# Editing a minibinder against a MaoC-like domain

A helical methionine marks the site studied here on a bacterial MaoC-like domain-containing protein. Both a helix and a strand of the 72-residue starting minibinder rest against it.

Target sequence: MKEREYLEDYSIGETLVSPARTITETDFVNFAMITGDWHPVHINAEYAKSSPFGERIAHGMLTLTLGSALCMWMGPNTYAPKSFIGFVAMDGIRINIPTKIGDTIRWEGSVANVELKSKGRGIITYNCAIKNQRDETCLVYVHKMLVGARPDESTAN

Starting binder: HKKITVYILRKASPLIKLIAFIVAHHLFSALGGDNGDDDDGVELSFHFLFDDDEFEKAAKDSDSDVSLFFSE

Predicted complex (target, then binder):
């Protein structure tokens, strides 16, 4: 778990894996409460038996929310460097396999690009996946973050 | 594939960002995004914009099937 300070401390192809967590019925109910989405496929066990899924499935945005947060469980200045400025985008969010109660999920990512921009700042791009205990890819997305670049020595005093 | 893009002004209040997330969820779910289908999936994107000039440019240039804009 190497702490990073600047854009240049990241390399294309570098991979990261978070700790895992188990998704519970409580998580499902809490997400329904927060969003107001009580569709029976998420909250009614008898209804879900007759669905194509055979059991209740998570709201897709539950998997995104709880899964993406796991990248912050790897310790300070690892996923994002000390010079982190802000999120730029979460692109191409797509569910491949629904998450079910009792699934244990983890976040996996790889550095897709490291790009210097202007004003001593740059963009780190991660290819991200949320995977379950069967190593299936449940959800994918691309995360772009704005971070500081290493100061240019020509302006150093 | 259906593409939904949500544009959020970075200085928007936390309440506006929560509303943006909830609205995005309902649209994503209504289009079948939760189902995990390979061929007719729904893609969702969130873009966080730094100032009003970026926001107005995104409003003119967006080519998603649905674009949502949250600034206040």
């Amino acid at each position: 778990m190497k702490e990073r300070e600047y854009l240049e401390d990241y390399s294309i192809g570098e991979t990261l894996v978070s700790p895992a967590r188990t998704i519970t019925e409580t998580d499902f109910v809490n997400f329904a409460m927060i969003t107001g989405d009580w569709h029976p496929v998420h909250i009614n066990a008898e209804y879900a038996k007759s669905s194509p899924f055979g059991e209740r499935i998570a709201h897709g945005m539950l998997t995104l929310t709880l899964g993406s947060a796991l990248c912050m469980w790897m310790g300070p200045n690892t996923y994002a460097p000390k010079s982190f400025i802000g999120f730029v985008a979460m692109d191409g969010i797509r569910i491949n396999i629904p998450t079910k109660i009792g699934d244990t999920i983890r976040w996996e990512g790889s550095v897709a690009n490291v790009e210097l921009k202007s004003k001593g700042r740059g963009i780190i791009t991660y290819n991200c996946a949320i995977k379950n205990q069967r190593d299936e890819t449940c959800l994918v997305y691309v995360h772009k973050m704005l971070v500081g670049a290493r100061p240019d020595e020509s302006t150093a005093n | 594939h259906k593409k939904i893009t949500v544009y959020i002004l970075r200085k928007a209040s936390p309440l506006i960002k929560l509303i943006a997330f909830i609205v995005a969820h309902h649209l994503f779910s209504a289009l079948g995004g939760d189902n995990g289908d390979d061929d007719d999936g729904v893609e969702l994107s969130f873009h966080f914009l730094f100032d009003d000039d970026e926001f107005e440019k995104a409003a003119k240039d967006s080519d998603s099937d649905v674009s949502l804009f949250f600034s206040e």

That methionine is target Met61. The binder's first helix lies across it and target Phe31, Thr35 and Asp37, the following loop reaches target Gly60 and Phe53, and the second strand pairs with target Val88 through Ile93. However plausible they seem, all structures and binding effects here are computed, not measured.

Each candidate is made from, and compared with, the parent sequence, meaning the best design so far. Residues belong to the binder unless marked as the target's.

1. Computed scoring of Asp34→Leu + Glu43→Asn places the candidate far below the parent sequence. In the loop, Asp34 nestles against target His42 and His59 and hydrogen-bonds to the backbone of target Gly60, despite the like charge of target Asp37 nearby. Leucine touches that glycine, but its side chain cannot make the bond. On the strand, Asn43 meets target Gly92 as glutamate does, so the loop edit is the likelier cause.

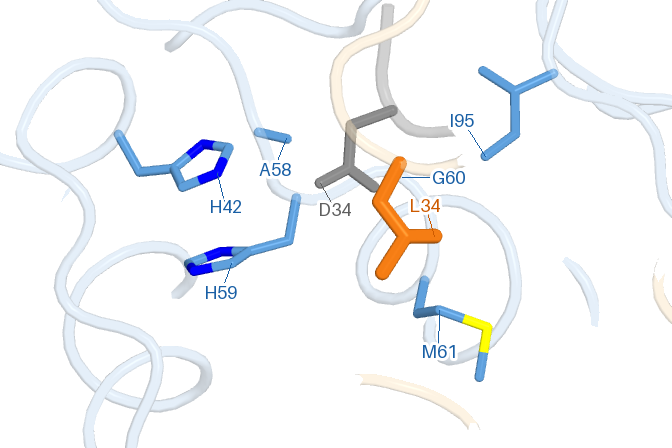
Asp34→Leu beside target His42, His59 and Gly60, with the old side chain gray, the new one orange and target residues blue. The close-ups each come from a single predicted structure, whose polar contacts are dashed; some don't hold up in repeat predictions, and the text doesn't count them.

2. The modeled complex suggests that Asp34→Ser + Gly36→Phe leaves binding about unchanged, so the parent sequence stays. Ser34 gives up the aspartate's contacts and leans on target Ile95. Phe36 spreads over target Phe53 and the stretch from Ile95 to Pro98, which glycine only grazes. The added aromatic surface may offset the lost hydrogen bond.

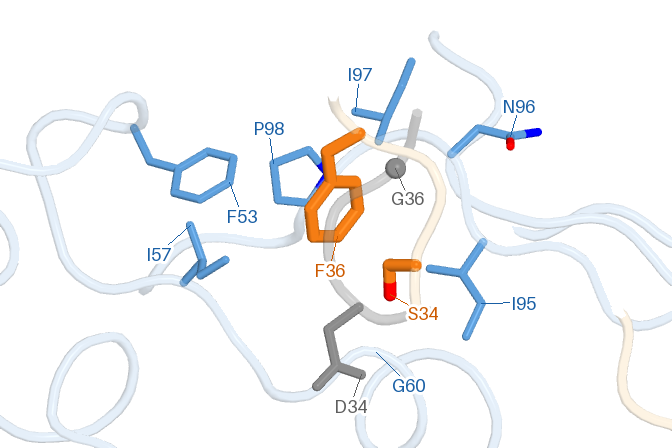
Asp34→Ser + Gly36→Phe near target Phe53, Gly60, Ile95 and Pro98.

3. In the presence of Asn35→Ser + Gly41→Pro, predicted binding appears enhanced. Ser35 keeps the loop's contact with target Phe53, while Pro41 rests against target Arg94, where glycine has no lasting partner. Proline also restricts the backbone and may steady the approach to the strand, although neither edit is tested alone. Both enter the parent sequence.

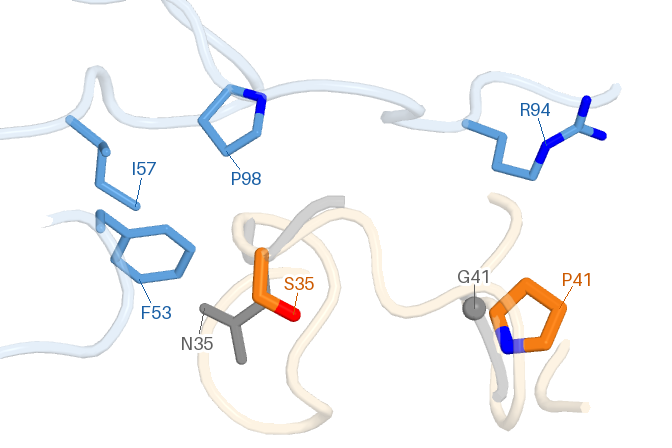
Asn35→Ser + Gly41→Pro near target Phe53 and Arg94.

4. The modeled complex bearing Ile22→Val + Phe50→Tyr is likely about as tight as with the parent sequence. On the helix, the smaller valine still reaches target Thr35. Just beyond the strand, Tyr50 retains the contact with target Leu146 and adds a hydrogen bond to the backbone of target Phe87. That bond may merely repay the cost of taking the hydroxyl out of water. Neither edit is kept.

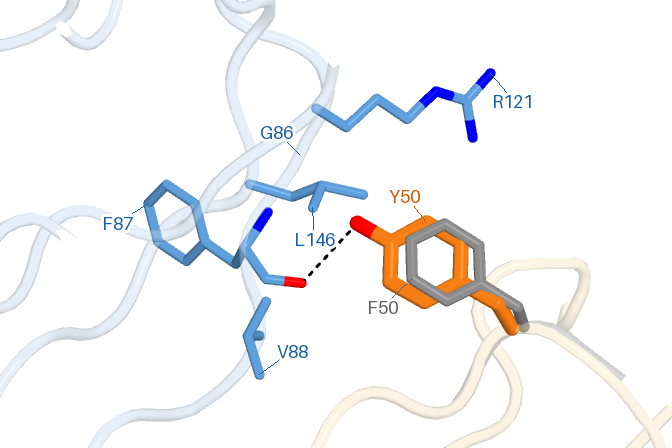
Phe50→Tyr beside target Phe87 and Leu146.

5. Scoring of Arg10→Leu + Asp34→Trp puts predicted binding far below that of the parent sequence. Leu10 loses the hydrogen bond from its loop to the backbone of target Phe87. Trp34 abandons the aspartate's place by target Gly60 and lies against target Phe53 and Ile57, while Ser35 loses its own contact with that phenylalanine. The indole is probably too bulky for the polar niche.

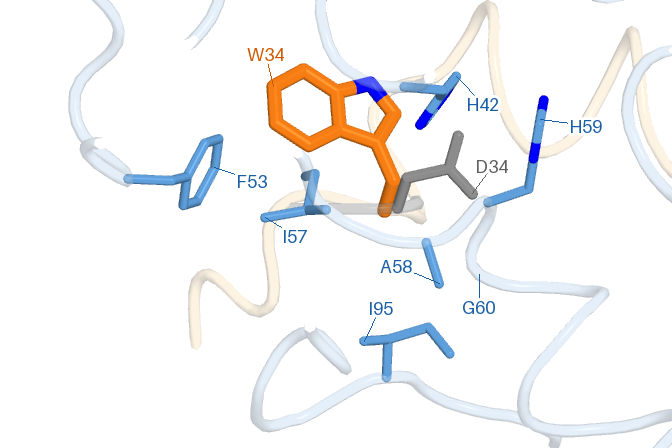
Asp34→Trp among target Phe53, Ile57, His59 and Gly60.

6. The model suggests that Arg10→Glu + Ser71→Ala makes little difference to binding, and the parent sequence stands. Glu10 drops the hydrogen bond to target Phe87, and position 71, in the tail, has no stable contact either way. The Arg10 bond therefore looks dispensable, which points toward Trp34 as the main problem in candidate 5.

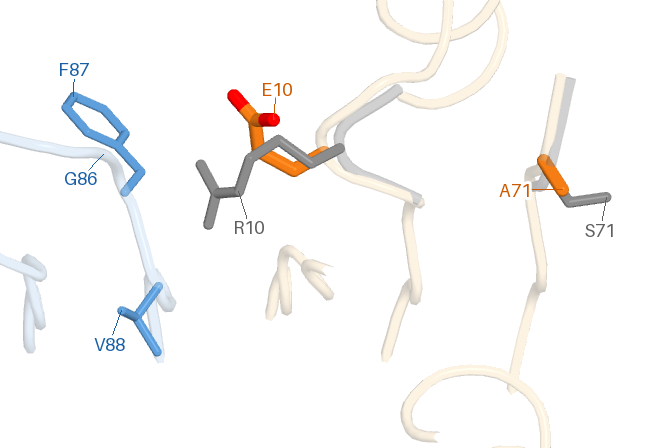
Arg10→Glu + Ser71→Ala, with target Gly86, Phe87 and Val88.

7. With Phe21→Tyr + His26→Phe + Asp34→Glu + His47→Ser, predicted binding appears diminished. On the helix, Tyr21 hydrogen-bonds to target Thr65 but leaves target Phe31, and Phe26 cannot repeat histidine's bond to the backbone of target Thr35. On the strand, Ser47 loses the bond to target Asp91. Glu34 keeps the bond to target Gly60 and adds one to target His42. The losses seem to outweigh the gains, and the set is dropped.

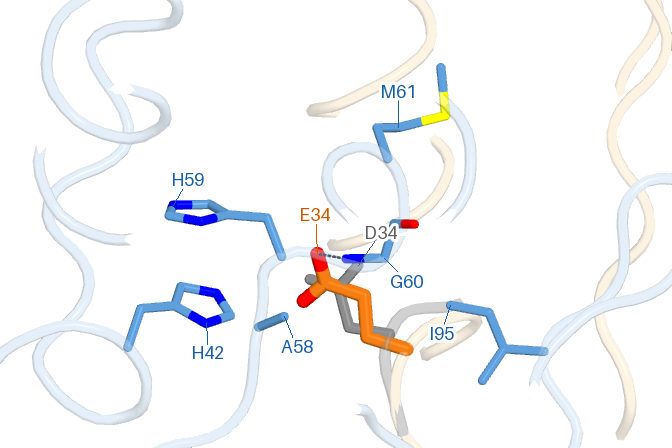
Asp34→Glu beside target His42, His59 and Gly60.

8. The computed complex bearing His26→Thr + Asp34→Glu is likely looser than with the parent sequence, which stays. Thr26 holds neither target Thr35 nor Asp37, both of which histidine reaches. Glu34 again bonds to target His42 and Gly60, and His25 again slips off target Phe31. Because both glutamate candidates also replace His26, the effect of lengthening the acid remains unresolved.

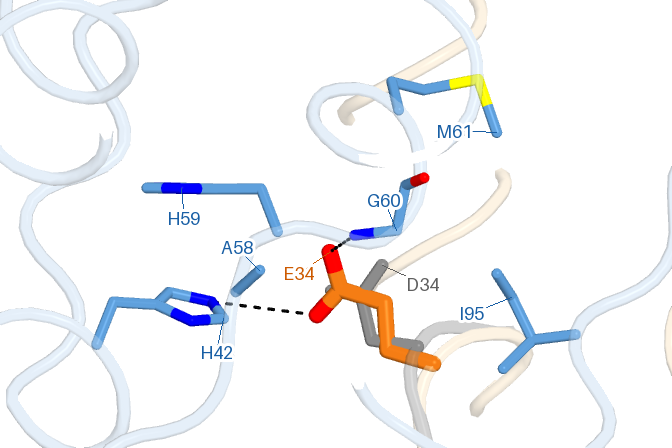
Asp34→Glu with target His42, Gly60 and Met61.

9. Computed scoring of His26→Val + Gly33→Pro leaves the candidate far behind the parent sequence. Val26 loses touch with target Thr35 and Asp37, and Pro33 gives up the loop's faint contact with target Ile95. The helix also loses contacts with target Phe31 and Thr65. A branched residue in the helix and a rigid one just after it may together disturb how it sits.

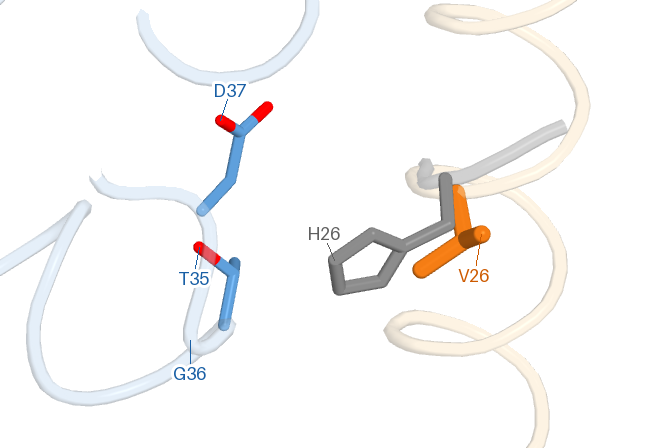
His26→Val near target Thr35, Gly36 and Asp37.

10. The modeled complex suggests that Phe28→Met + Asp34→His + Gly36→Ser + Phe46→Leu greatly loosens binding. Phe28 spans target Met61 and Ile95 from the helix, whereas methionine only brushes the latter. His34 leaves target Gly60 for target His39 and Val41, and Ser36 replaces Ser35 against target Phe53. Leu46 preserves strand pairing with target Met90, so the helix and loop edits are the stronger suspects. None is kept.

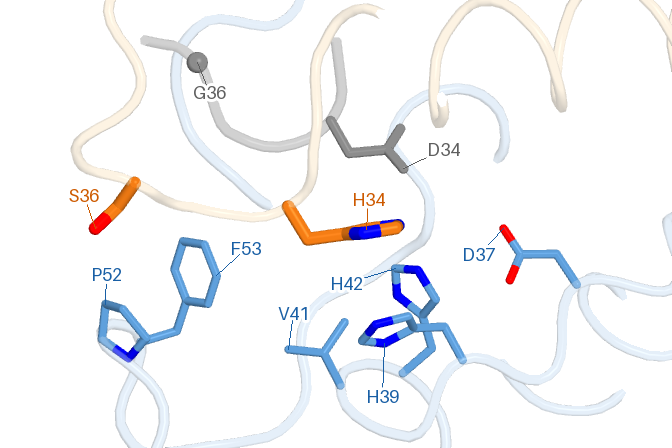
Asp34→His + Gly36→Ser near target His39, Val41 and Phe53, with the old binder laid onto the new pose.

11. In the presence of Arg10→Gln + His25→Phe + Ser35→Asn + Gly36→Asp, predicted binding appears sharply diminished. Phe25 fills the same place against target Phe31, Thr35, Asp37, His59 and Met61, but lacks histidine's hydrogen bond to the aspartate. Covering a charge without offering it a partner is often costly. Gln10 keeps the bond to target Phe87, while Asn35 and Asp36 only skim target Phe53, so the loop may share the blame. The parent sequence stays.

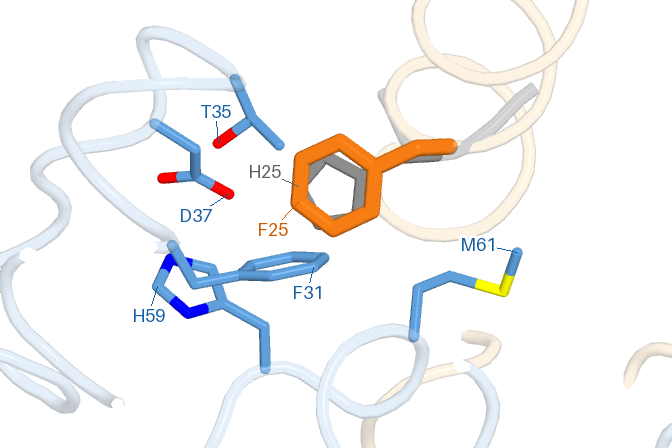
His25→Phe among target Phe31, Thr35, Asp37, His59 and Met61.

12. The modeled complex bearing Arg10→Tyr + Asp34→Ser + Phe46→Leu + Phe48→Ile is likely looser than with the parent sequence. Tyr10 loses the bond to target Phe87, and Ser34 bonds to target Gly60 without contacting the neighboring histidines. The strand keeps its backbone pairing, but Ile48 no longer presses against target Val88, and Phe50 leaves target Leu146. Thinner side-chain packing plausibly contributes.

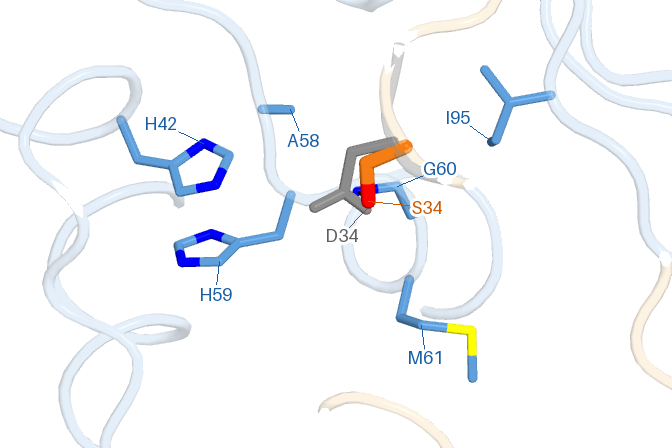
Asp34→Ser beside target His42, His59 and Gly60.

13. Scoring of Ala59→Lys + Glu72→Asp places predicted binding above that of the parent sequence. Position 59 lies on the binder's second helix and position 72 at its end, and neither has a lasting target contact before or after. The contacts do not explain this gain. Both edits are carried forward.

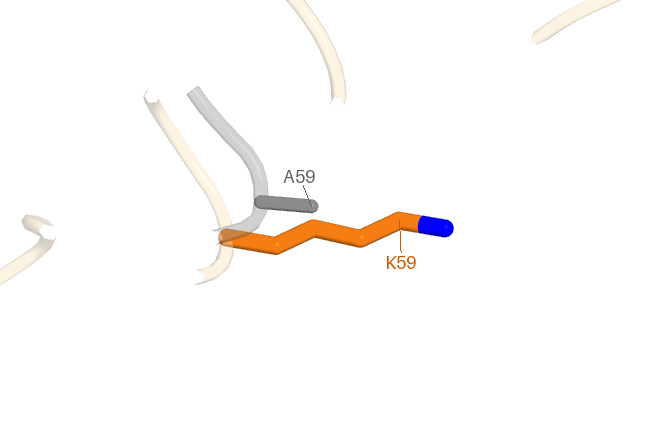
Ala59→Lys, with no target residue close enough to draw.

14. The model suggests that Phe21→Ile + Asp38→Gln loosens binding relative to the parent sequence. Phe21 lies against target Phe31, Met61 and Thr65, whereas isoleucine holds none of them, probably for lack of the ring's reach. In the loop, position 38 goes from no stable contact to grazing target Arg94 through Asn96. The vacated helix patch is the more evident explanation.

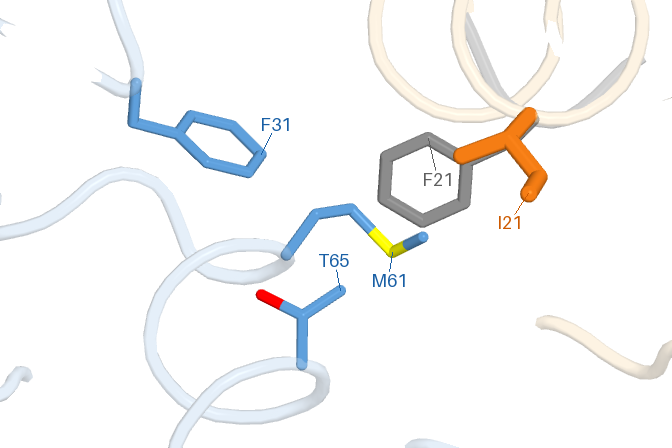
Phe21→Ile near target Phe31, Met61 and Thr65.

15. With Ser29→Ala + Asp38→Asn + Pro41→Arg + Leu44→Gln, computed binding appears weakened, and the set is dropped. Gln44 keeps the backbone bonds to target Gly92 and Ile93 but loses leucine's hydrophobic fit against target Met61 and Ile93. Arg41 replaces proline's contact with a positive charge beside target Arg94, also positive. Either change could hurt, while positions 29 and 38 hardly engage the target before or after.

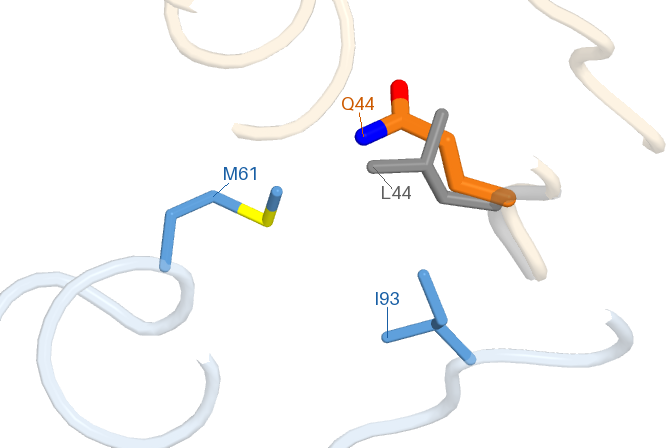
Leu44→Gln beside target Met61 and Ile93.

16. The predicted complex bearing Ser35→Asn + Pro41→Gly + Lys59→Ala + Ser71→Ala is likely looser than with the parent sequence. Three of these edits reverse earlier ones. Asn35 still meets target Phe53, and positions 59 and 71 remain off the interface, but Gly41 lets go of target Arg94. This supports a role for proline without isolating it.

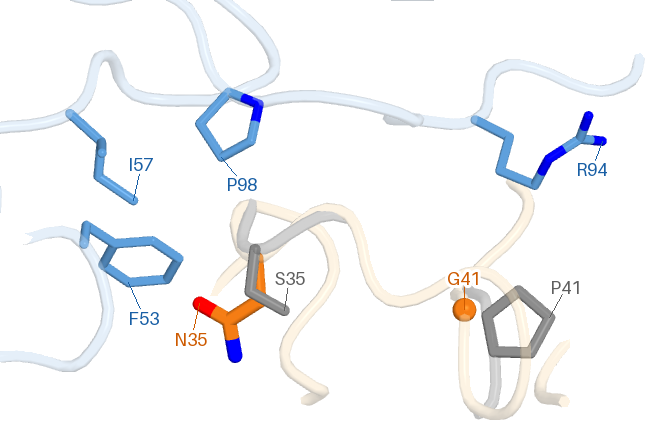
Ser35→Asn + Pro41→Gly near target Phe53 and Arg94.

17. Computed scoring of His25→Leu + Ser35→Val + Pro41→Lys + Glu43→Gln puts the candidate below the parent sequence. Leu25 stays against target Phe31, Thr35 and Met61 but loses target His59 and the bond to target Asp37. Lys41 brings a like charge near target Arg94, which Gln43 now touches, and Val35 stays on target Phe53. New hydrogen bonds from Ser29 to target Asp37 and from Asp34 to target His42 apparently fail to compensate.

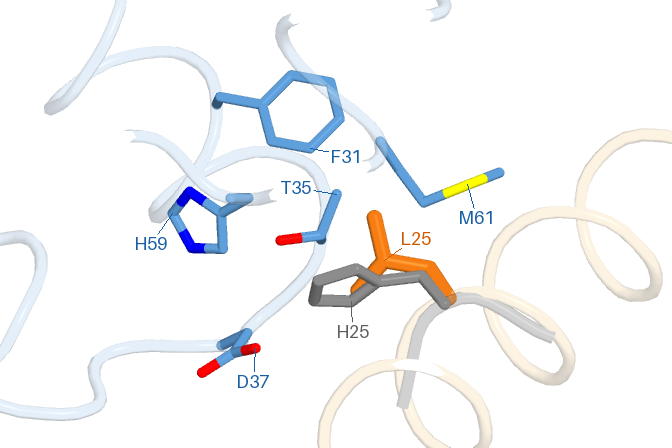
His25→Leu among target Phe31, Asp37, His59 and Met61.

18. The modeled complex suggests that Arg10→Glu + Leu27→Val + Asp40→Asn + Glu54→Ala tightens binding. Glu10 gives up the bond to target Phe87, as in candidate 6. Positions 27 and 54, on the helices, and 40, in the loop, have no stable target contact in either form. Elsewhere, Phe50 gains target Val88 and His47 leaves target Ala89, shifts that do not clearly explain the result. All four edits join the parent sequence.

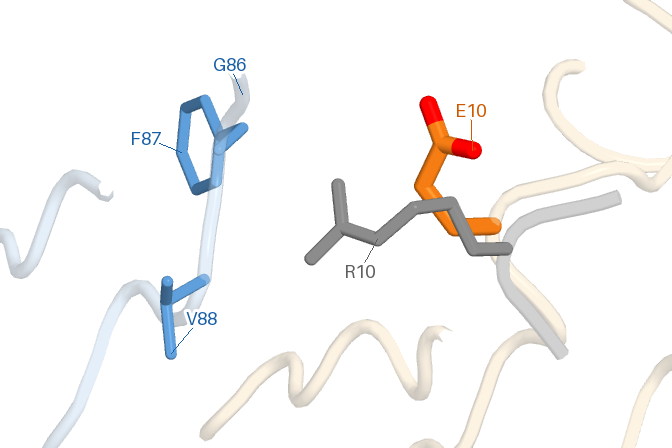
Arg10→Glu near target Gly86, Phe87 and Val88.

19. In the presence of Phe21→Gln + Ser29→Ala + Val42→Phe + Phe48→Trp, predicted binding appears greatly diminished. Polar Gln21 leaves target Phe31 and Met61. Trp48 keeps its backbone bond, but its larger ring shifts from target Val88 toward Ala89 and Met90. Positions 29 and 42 remain marginal. Target Arg94 gains His1 as a partner but loses Pro41 and the salt bridge that Asp38 makes in the parent sequence. Disruption probably accumulates across helix, loop and strand, and nothing is kept.

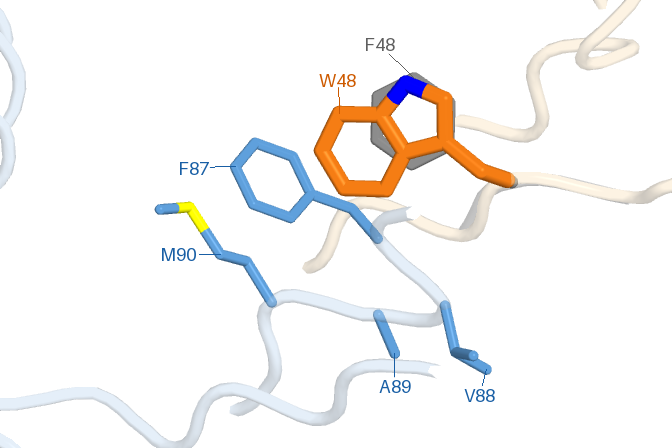
Phe48→Trp beside target Phe87, Val88, Ala89 and Met90.

The best design overall is candidate 18, predicted to bind far better than the start. It carries Arg10→Glu + Leu27→Val + Asn35→Ser + Asp40→Asn + Gly41→Pro + Glu54→Ala + Ala59→Lys + Glu72→Asp.

Final binder: HKKITVYILEKASPLIKLIAFIVAHHVFSALGGDSGDDDNPVELSFHFLFDDDAFEKAKKDSDSDVSLFFSD

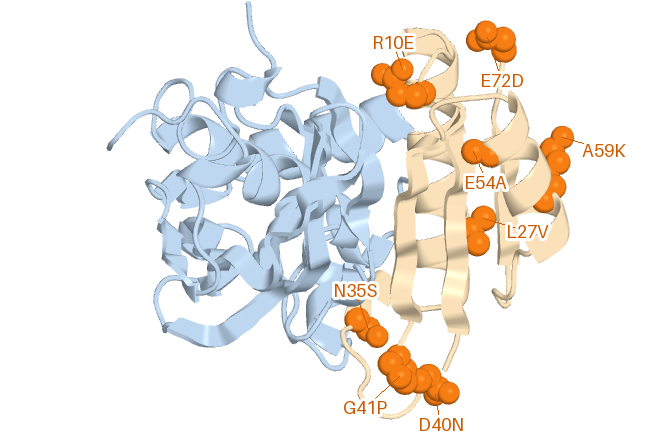
The whole final complex, with the target pale blue, the binder pale orange and side chains that differ from the start as orange spheres.

For this target, the predictions favor hydrophobic cover around target Met61, supplied by Phe21, Phe28 and Leu44, and a strand paired through positions 44, 46 and 48, with phenylalanine retained at the last two. Near target Asp37, they favor side chains that both fill space and hydrogen-bond, as His25 and His26 do. The loop fares best with a compact polar residue at 34, aspartate in the best design, facing target Gly60, along with Ser35 on target Phe53 and Pro41 and Asp38 beside target Arg94.

The predictions disfavor losing the ring at 21 or 28, replacing histidine at 25 or 26, bulky or greasy residues at 34, positive charge at 41 and a polar residue at 44. Since every candidate combines edits, these preferences are inferences, and some of the predicted gain comes from positions with no stable target contact.